A histidine on a β-strand, with a tyrosine close by on either side and helices nearby, marks the site explored here. It belongs to an alpha/beta hydrolase from Alteromonadales, and the sequence shown may be just one domain of that protein.

Target: MVPPYARKDVQIEARPSTENSPEIFGKADLFLSFIENELIPFIENKYSINDNRVLSGFSAGGSFVLYTIVTKPELFNGYFAFSPAAWYDNSIVVQNFKNGLTELSGKPLFLYLSIGGNENEIITGSFKGLLSAIESNAPVNFYYAHHYSENVGHSENPYYSVPKALLAYYEFREKYNTYQPSQVM

Starting nanobody: QVQLQESGGGLVQAGGSLRLSCAASGGTVSSYAMGWFRQAPGKEREFVAASNGLTGSTYYADSVRGRFTISRDNAKNTVYLEMNSLKPEDTAVYYCAASEIYYSYGSFAGLYDFWGQGTQVTVSS

This is the structural model for those sequences.
Amino acid sequence: MVPPYARKDVQIEARPSTENSPEIFGKADLFLSFIENELIPFIENKYSINDNRVLSGFSAGGSFVLYTIVTKPELFNGYFAFSPAAWYDNSIVVQNFKNGLTELSGKPLFLYLSIGGNENEIITGSFKGLLSAIESNAPVNFYYAHHYSENVGHSENPYYSVPKALLAYYEFREKYNTYQPSQVM
Amino acid sequence: QVQLQESGGGLVQAGGSLRLSCAASGGTVSSYAMGWFRQAPGKEREFVAASNGLTGSTYYADSVRGRFTISRDNAKNTVYLEMNSLKPEDTAVYYCAASEIYYSYGSFAGLYDFWGQGTQVTVSS
Repeated sequence: MVPPYARKDVQIEARPSTENSPEIFGKADLFLSFIENELIPFIENKYSINDNRVLSGFSAGGSFVLYTIVTKPELFNGYFAFSPAAWYDNSIVVQNFKNGLTELSGKPLFLYLSIGGNENEIITGSFKGLLSAIESNAPVNFYYAHHYSENVGHSENPYYSVPKALLAYYEFREKYNTYQPSQVM
Repeated sequence: QVQLQESGGGLVQAGGSLRLSCAASGGTVSSYAMGWFRQAPGKEREFVAASNGLTGSTYYADSVRGRFTISRDNAKNTVYLEMNSLKPEDTAVYYCAASEIYYSYGSFAGLYDFWGQGTQVTVSS
């Protein structure tokens, strides 16, 4: 039996429109400002939604997710980063993420990370760097899950990741997010 | 898919020590979140310890923290539970479990997909 009034959840997916471009990484603050100041208010003004917001991204979009969770963590309840492009520019994304984790406070947060087993060592190395950063720097209210998708390539990883990320996020919401009401009445 | 086999259970006096082993086949332990659970007669299966395969971090139930240690030997594809200062309350069947997904809140049996057959630990007073 499906719940009688499951509301629409808002999910913003960060998808770069082109292949990985250094210019896209350099404009993350502008894109985040648009999301915070224009997109979210527009959606909230136009629809009756709950405060259950998820940001997901693949590759360069995954790096944007990592930027967002440590820069404006209040914007979303859940963050999904699939095969994040964290290797770029001497792994500056990993270092910025690590430093940003020490500044976090407030409500519980959830990060889902995944990587395909057929991805190259540069990508998998930076992924391990992200996990190490979480283990050494994340505060007590920071929750995460990660998956290594054996025999899966870069382009395919989001397809294998999305269902698992949603299930992991649902489990997080049911168990640990006691401050988050399930709907707006 | 990974298969798990526990060993090392037995009878021990209170205050004693045991080391449980969980040998894996059909999968590499470093790719899995690994956990130990236990079930006493008439009780629900409860979390004991977990280990993150990619980072090596460990997590323990409060009732065993400081007494039990989970560890891995990736070369032997084996996970261990070293149990010290054993109490009669530790008497249970101990199960090794594995999940493809690591959860930082991985203290629930429902998060694990693969299970061993269990090994009995009995602590006499």

Every structure and every verdict on binding comes from computation, not from measurement. Residues are numbered sequentially along each chain, not by an antibody scheme.

That histidine is the target's His146. From the binder's CDR2 loop, Asn52 hydrogen-bonds to it and Leu54 leans against it, while Thr55 and Ser57 meet the target's Glu135. CDR3 runs along the strand, its Tyr102 and Ser104 pairing backbone to backbone with the target's His146 and Tyr144. Each design below is compared with the template, the best design so far, and its substitutions are carried forward only if it becomes the new template.

Does the binder hold the target more tightly in the model with glutamate 100 to arginine, in CDR3?

Result: Seemingly not; its predicted grip loosens. Glu100 only grazes the target's His146, His147, Tyr148 and Lys164. Arginine is just as loosely engaged, brushing Glu150 instead of Lys164, although the binder's Ser107 gains a hydrogen bond to the target's Tyr176. A positive charge near Lys164 may be unwelcome.

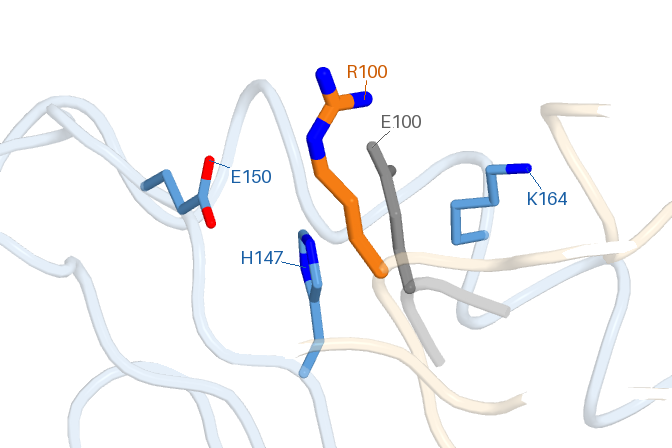
Glutamate 100 to arginine, with the old side chain in gray, the new one in orange and the target's His147, Glu150 and Lys164 in blue. Throughout, dashed lines are the polar contacts of just the one model drawn; the text goes by what most predictions agree on, which may be fewer bonds.

Is the variant with leucine 54 to isoleucine, in CDR2, a stronger or weaker predicted binder than the template?

Result: Neither; it is about on par, so leucine stays. Isoleucine keeps the contacts with the target's Leu131 and His146 and adds Tyr148, while the binder's Ile101 picks up the target's Tyr112. This patch seems to accept either hydrophobic shape, and the extra contacts bring no evident gain.

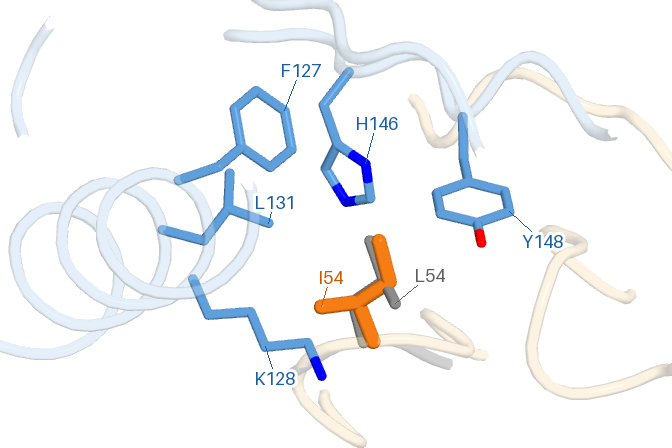
Leucine 54 to isoleucine, beside the target's Phe127, Leu131, His146 and Tyr148.

How would glutamate 100 to aspartate, together with serine 104 to alanine, change the binder's modelled engagement with the target?

Result: The pair weakens predicted engagement. Asp100 looks well placed, forming a salt bridge with the target's Lys164, a hydrogen bond to His147 and a backbone pairing with Tyr148. Ala104 still pairs with the target's Tyr144, but lacks the hydroxyl that also bonded to that residue's backbone. The binder's Tyr105 loses its contact with the target's Phe110 and its hydrogen bond to Ala168. The losses may outweigh the gains, but neither substitution can be blamed alone.

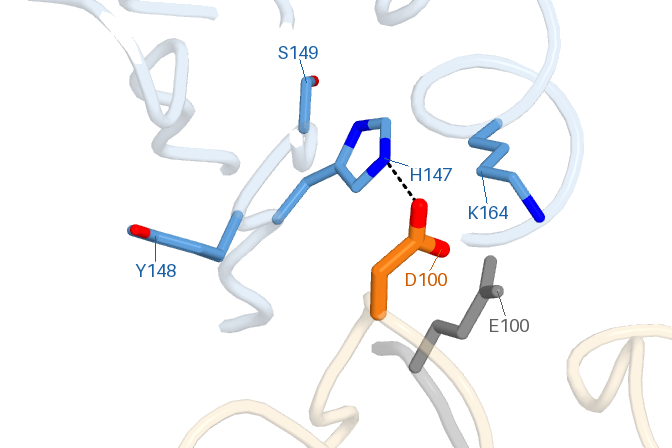
Glutamate 100 to aspartate, with the target's His147, Tyr148, Ser149 and Lys164.

True or false: serine 31 to threonine, in CDR1, would boost the binder's predicted affinity.

Result: True, computed affinity goes up, and this design becomes the template. Serine has no lasting contact with the target, whereas threonine rests against the target's Tyr148. Its extra methyl group probably gives the aromatic ring a small nonpolar surface to meet.

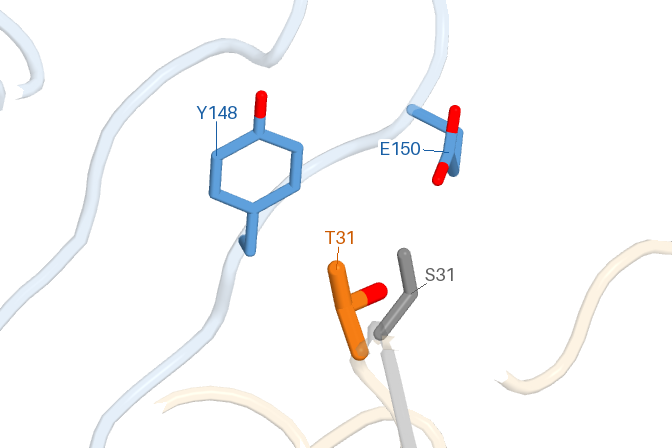
Serine 31 to threonine, near the target's Tyr148 and Glu150.

Compare the variant carrying tyrosine 103 to tryptophan, in CDR3, with the template: which is expected to bind more tightly?

Result: The template is. Tyr103 lies against the target's Ala145 and Ala168, bridging strand and helix, but tryptophan keeps only Ala145. The binder's Phe108 gains a contact with the target's Glu171, and its Asp113 a salt bridge with Lys164, without making up the difference. The larger ring probably fits less well over the small alanines.

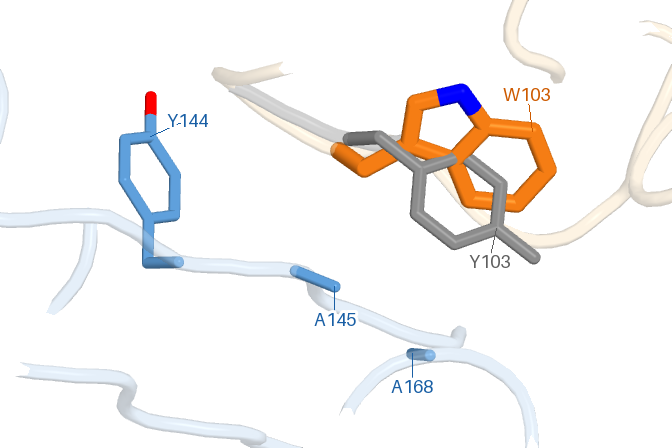
Tyrosine 103 to tryptophan, with the target's Tyr144, Ala145 and Ala168.

Is the binder predicted to bind better with tyrosine 102 to phenylalanine, in CDR3?

Result: Yes, better, and Phe102 joins Thr31 in the template. The ring still lies on the target's Tyr144 and His146, and the backbone pairing with His146 survives. Phe102 and the binder's Tyr59 now also touch Met185, the target's last residue. The hydroxyl appears dispensable, and a fully nonpolar ring may suit these neighbors better.

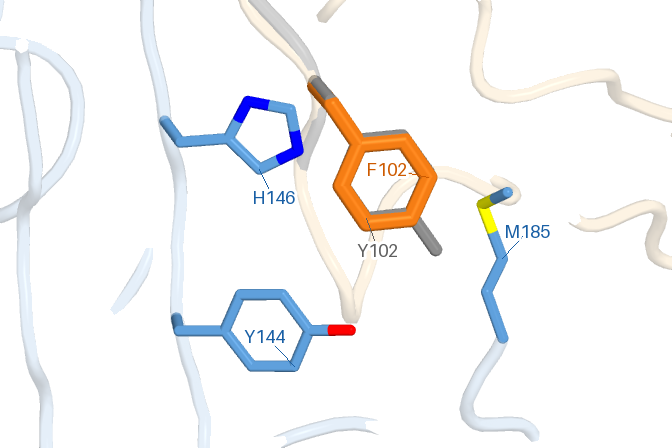
Tyrosine 102 to phenylalanine, among the target's Tyr144, His146 and Met185.

With asparagine 52 to glycine, in CDR2, does the modelled binder cling more tightly?

Result: Seemingly not; its predicted hold slackens. Asparagine hydrogen-bonds to the target's His146, while glycine has no side chain to offer and makes no stable contact. The binder's Tyr59 also leaves the target's Met185. The missing hydrogen bond is the simplest explanation, though glycine may also make the loop more flexible.

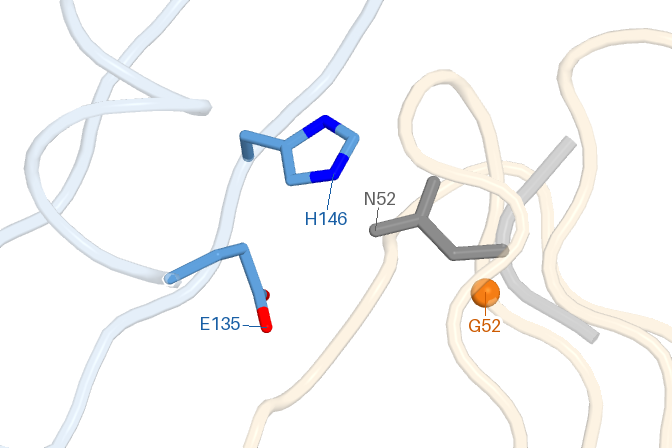
Asparagine 52 to glycine, near the target's Glu135 and His146.

Does phenylalanine 102 to leucine make a stronger or weaker predicted binder?

Result: A far weaker one. Leucine keeps the backbone pairing and contact with the target's His146, but lets go of Tyr144 and Met185, and the whole binder shifts. Some contacts appear, including a salt bridge from the binder's Asp113 to the target's Lys164. Others vanish, including those from its Leu54 to the target's Phe127 and from its Tyr105 to Ala168. Hydrophobicity alone seems insufficient here; a flat ring may be needed to span Tyr144 and His146.

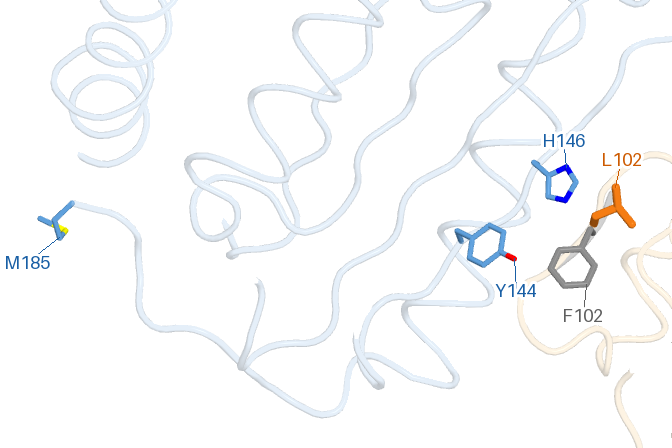
Phenylalanine 102 to leucine, with the target's Tyr144, His146 and Met185.

What would tyrosine 105 to asparagine, in CDR3, do to engagement in the model?

Result: It weakens predicted engagement. In the template, Tyr105 nestles among the target's Phe110, Tyr143 and Phe172 and hydrogen-bonds to the backbone of Ala168. Asparagine keeps none of these contacts, and the binder settles into a different position. A short polar side chain is probably a poor match for this aromatic cluster.

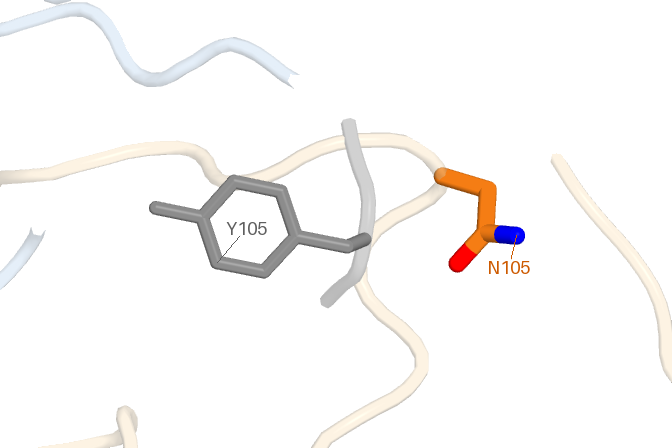
Tyrosine 105 to asparagine, with the old binder laid onto the new pose and no target residue near enough to draw.

True or false: serine 104 to methionine would raise the computed affinity.

Result: False; predicted affinity goes down. Methionine keeps the backbone pairing with the target's Tyr144 and adds contact with Tyr143, but gives up serine's side-chain hydrogen bond and a backbone link to Met185. The binder shifts, its Tyr105 leaving the target's Phe110 and Tyr143 while its Tyr103 moves onto Phe110. As with alanine earlier, loss of the hydroxyl accompanies a disturbed Tyr105, suggesting that serine helps hold the loop in place.

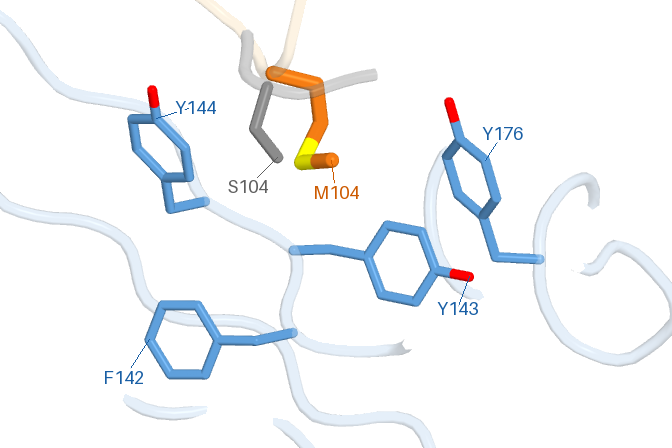
Serine 104 to methionine, beside the target's Phe142, Tyr143, Tyr144 and Tyr176.

Which binds more tightly in the prediction, the template or the variant with phenylalanine 102 to serine?

Result: The template does. Like leucine, serine stays with the target's His146 but loses Tyr144 and Met185. The binder's Asn52 also drops its hydrogen bond to His146, and the backbone of its Gly53 makes one instead. The missing ring again looks like the cause. Serine's setback is smaller than leucine's, which the local contacts do not explain.

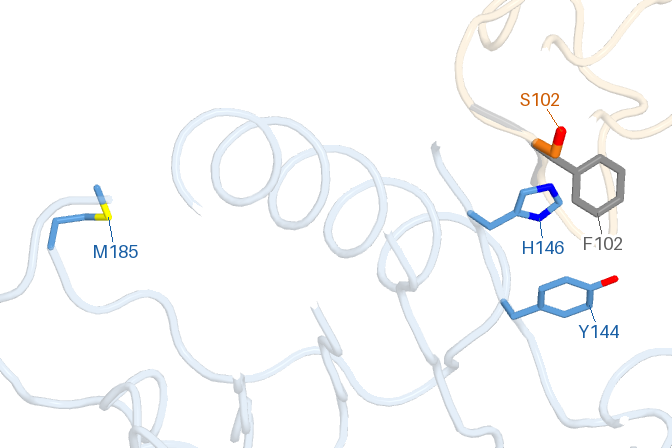
Phenylalanine 102 to serine, with the target's Tyr144, His146 and Met185.

Is binding expected to be better with isoleucine 101 to leucine, in CDR3?

Result: No, it is predicted to be worse. Both side chains touch the target's His147 and Lys164, and leucine even adds Tyr112, so the contacts do not account for the decline. One possibility is that isoleucine, which branches close to the backbone, better supports the loop's extended shape.

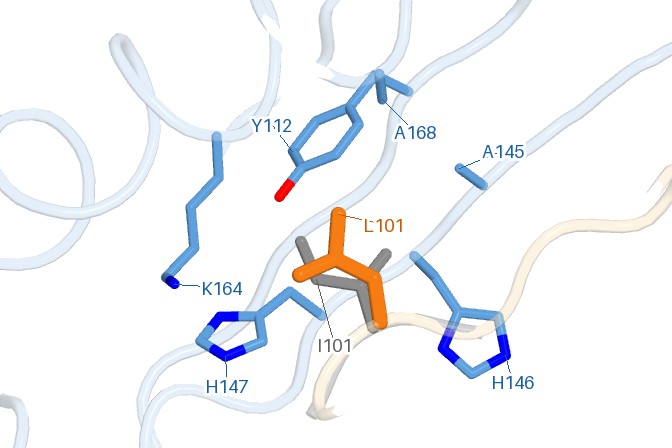
Isoleucine 101 to leucine, surrounded by the target's Tyr112, Ala145, His147, Lys164 and Ala168.

Does the variant with tyrosine 105 to phenylalanine and serine 107 to glutamate, both in CDR3, have a tighter modelled hold on the target?

Result: Seemingly yes, and both substitutions enter the template. Phe105 gives up the hydrogen bond to the target's Ala168, but keeps Phe110, Tyr143 and Phe172 and also reaches Glu171, Lys175 and Tyr176. Position 107 stays peripheral, skimming the target's Tyr176 instead of Gln183 and Met185. The binder's Glu100 gains a salt bridge with the target's Lys164 and its Tyr103 meets Glu171, while its Tyr59 leaves Met185. Better seating of the ring is a plausible reason, but the gain belongs to the pair.

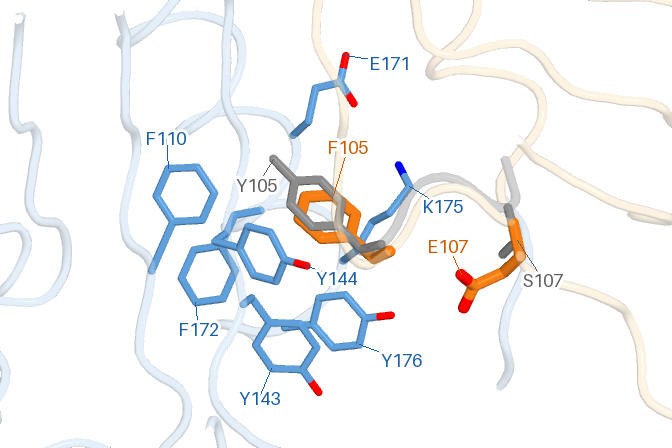
Tyrosine 105 to phenylalanine and serine 107 to glutamate, with the target's Phe110, Tyr143, Glu171, Phe172, Lys175 and Tyr176.

Is the design combining phenylalanine 102 to leucine with serine 104 to glycine a stronger or weaker predicted binder?

Result: Much weaker. Both residues keep their backbone pairing with the strand, but neither rests on the target's Tyr144 any longer, and serine's side-chain hydrogen bond is gone. The binder's Tyr103 and Phe105 also lose the target's Glu171, and Phe105 loses Lys175. Leucine alone was already very costly in an earlier template, so glycine's share is unclear. Backbone pairing appears to need side-chain support.

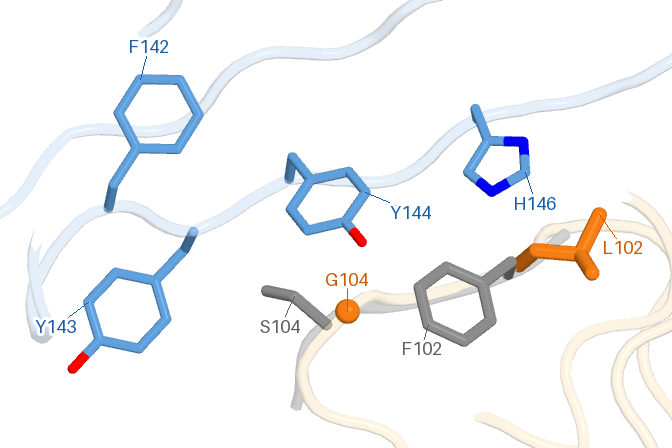
Phenylalanine 102 to leucine and serine 104 to glycine, along the target's Phe142, Tyr143, Tyr144 and His146.

How would phenylalanine 108 to isoleucine, in CDR3, change computed engagement?

Result: It leaves predicted engagement about the same, and phenylalanine stays. Isoleucine keeps the contact with the target's Lys175 but loses Tyr176, while the binder's Glu107 forms a salt bridge with Lys175. These changes may offset each other, or this position may simply be tolerant.

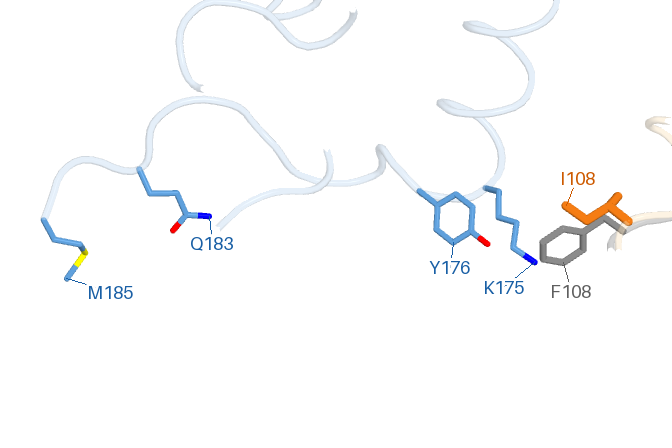
Phenylalanine 108 to isoleucine, near the target's Lys175, Tyr176, Gln183 and Met185.

True or false: phenylalanine 105 to glycine would increase the predicted affinity.

Result: False; computed affinity falls sharply. Phe105 fills the space between the target's Phe110 and Tyr143 and the helix carrying Phe172 and Tyr176. Glycine makes no persistent contact there, and the binder's Tyr103 also slips off the target's Glu171. Removing the ring seems to remove a main anchor.

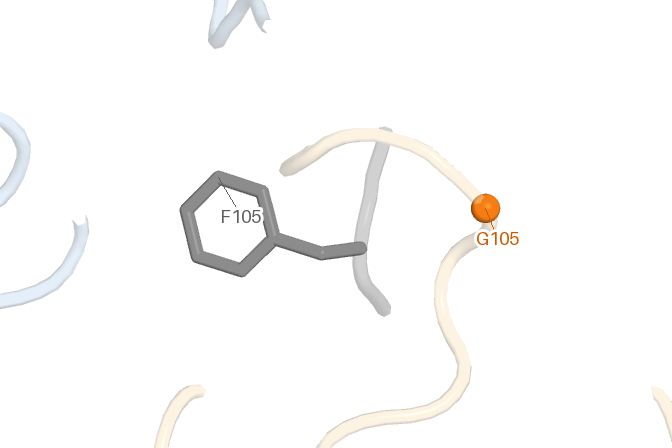
Phenylalanine 105 to glycine, with the old binder superimposed on the new pose and no target residue close enough to show.

Set the variant with phenylalanine 105 to leucine beside the template: which is the tighter binder in the model?

Result: The template is predicted to be tighter. Of the ring's partners on the target, leucine keeps only Tyr143. The binder's Glu100 loses its salt bridge with the target's Lys164, and its Tyr103 loses Glu171. Leucine costs less than glycine, consistent with partly filling a space that suits an aromatic ring.

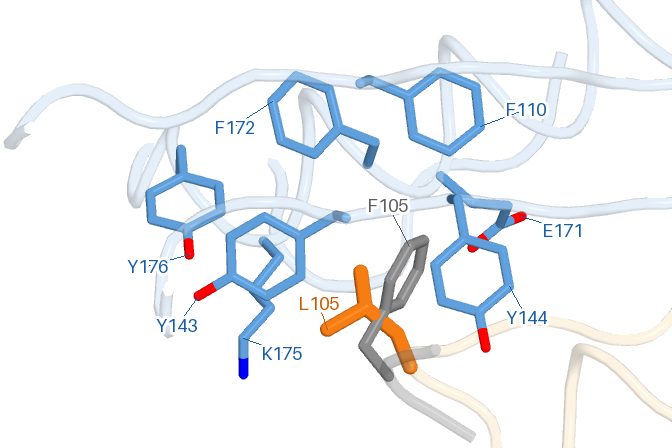
Phenylalanine 105 to leucine, with the target's Phe110, Tyr143, Glu171, Phe172, Lys175 and Tyr176.

The best design overall carries serine 31 to threonine, tyrosine 102 to phenylalanine, tyrosine 105 to phenylalanine and serine 107 to glutamate. It is predicted to bind far better than the starting nanobody, and its interface is modelled with confidence.

Final design: QVQLQESGGGLVQAGGSLRLSCAASGGTVSTYAMGWFRQAPGKEREFVAASNGLTGSTYYADSVRGRFTISRDNAKNTVYLEMNSLKPEDTAVYYCAASEIFYSFGEFAGLYDFWGQGTQVTVSS

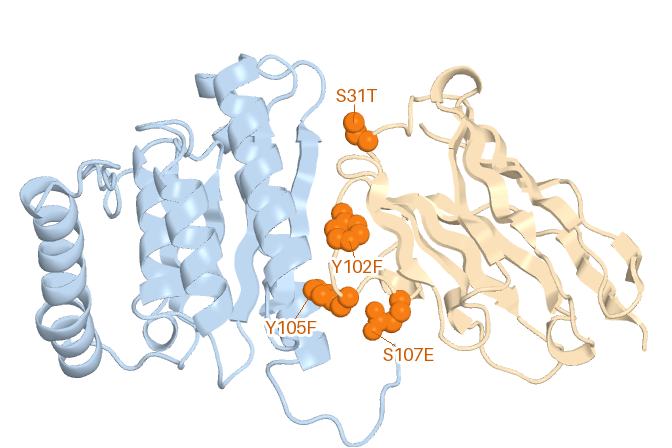
The whole final complex, with the target in pale blue, the binder in pale orange and the side chains that differ from the start as orange spheres.

The predictions favor a CDR3 that pairs with the target's strand at Tyr144 and His146 and anchors itself with aromatic rings. Binder position 102 does best as phenylalanine lying across those residues. Position 105 wants a ring among the target's Phe110, Tyr143, Phe172 and Tyr176, with phenylalanine favored in the company of Glu107. Between the anchors, the models prefer Tyr103 over the target's Ala145 and Ala168, and a small Ser104 whose hydroxyl bonds to the strand.

Around this core, they favor the binder's Thr31 against the target's Tyr148, its Asn52 bonded to His146, and its Ile101 and acidic Glu100 beside Lys164. Positions 54 and 108 each tolerate isoleucine. The substitutions to avoid, by these predictions, are non-aromatic residues at 102 or 105, tryptophan at 103, methionine at 104, leucine at 101, arginine at 100 and glycine at 52.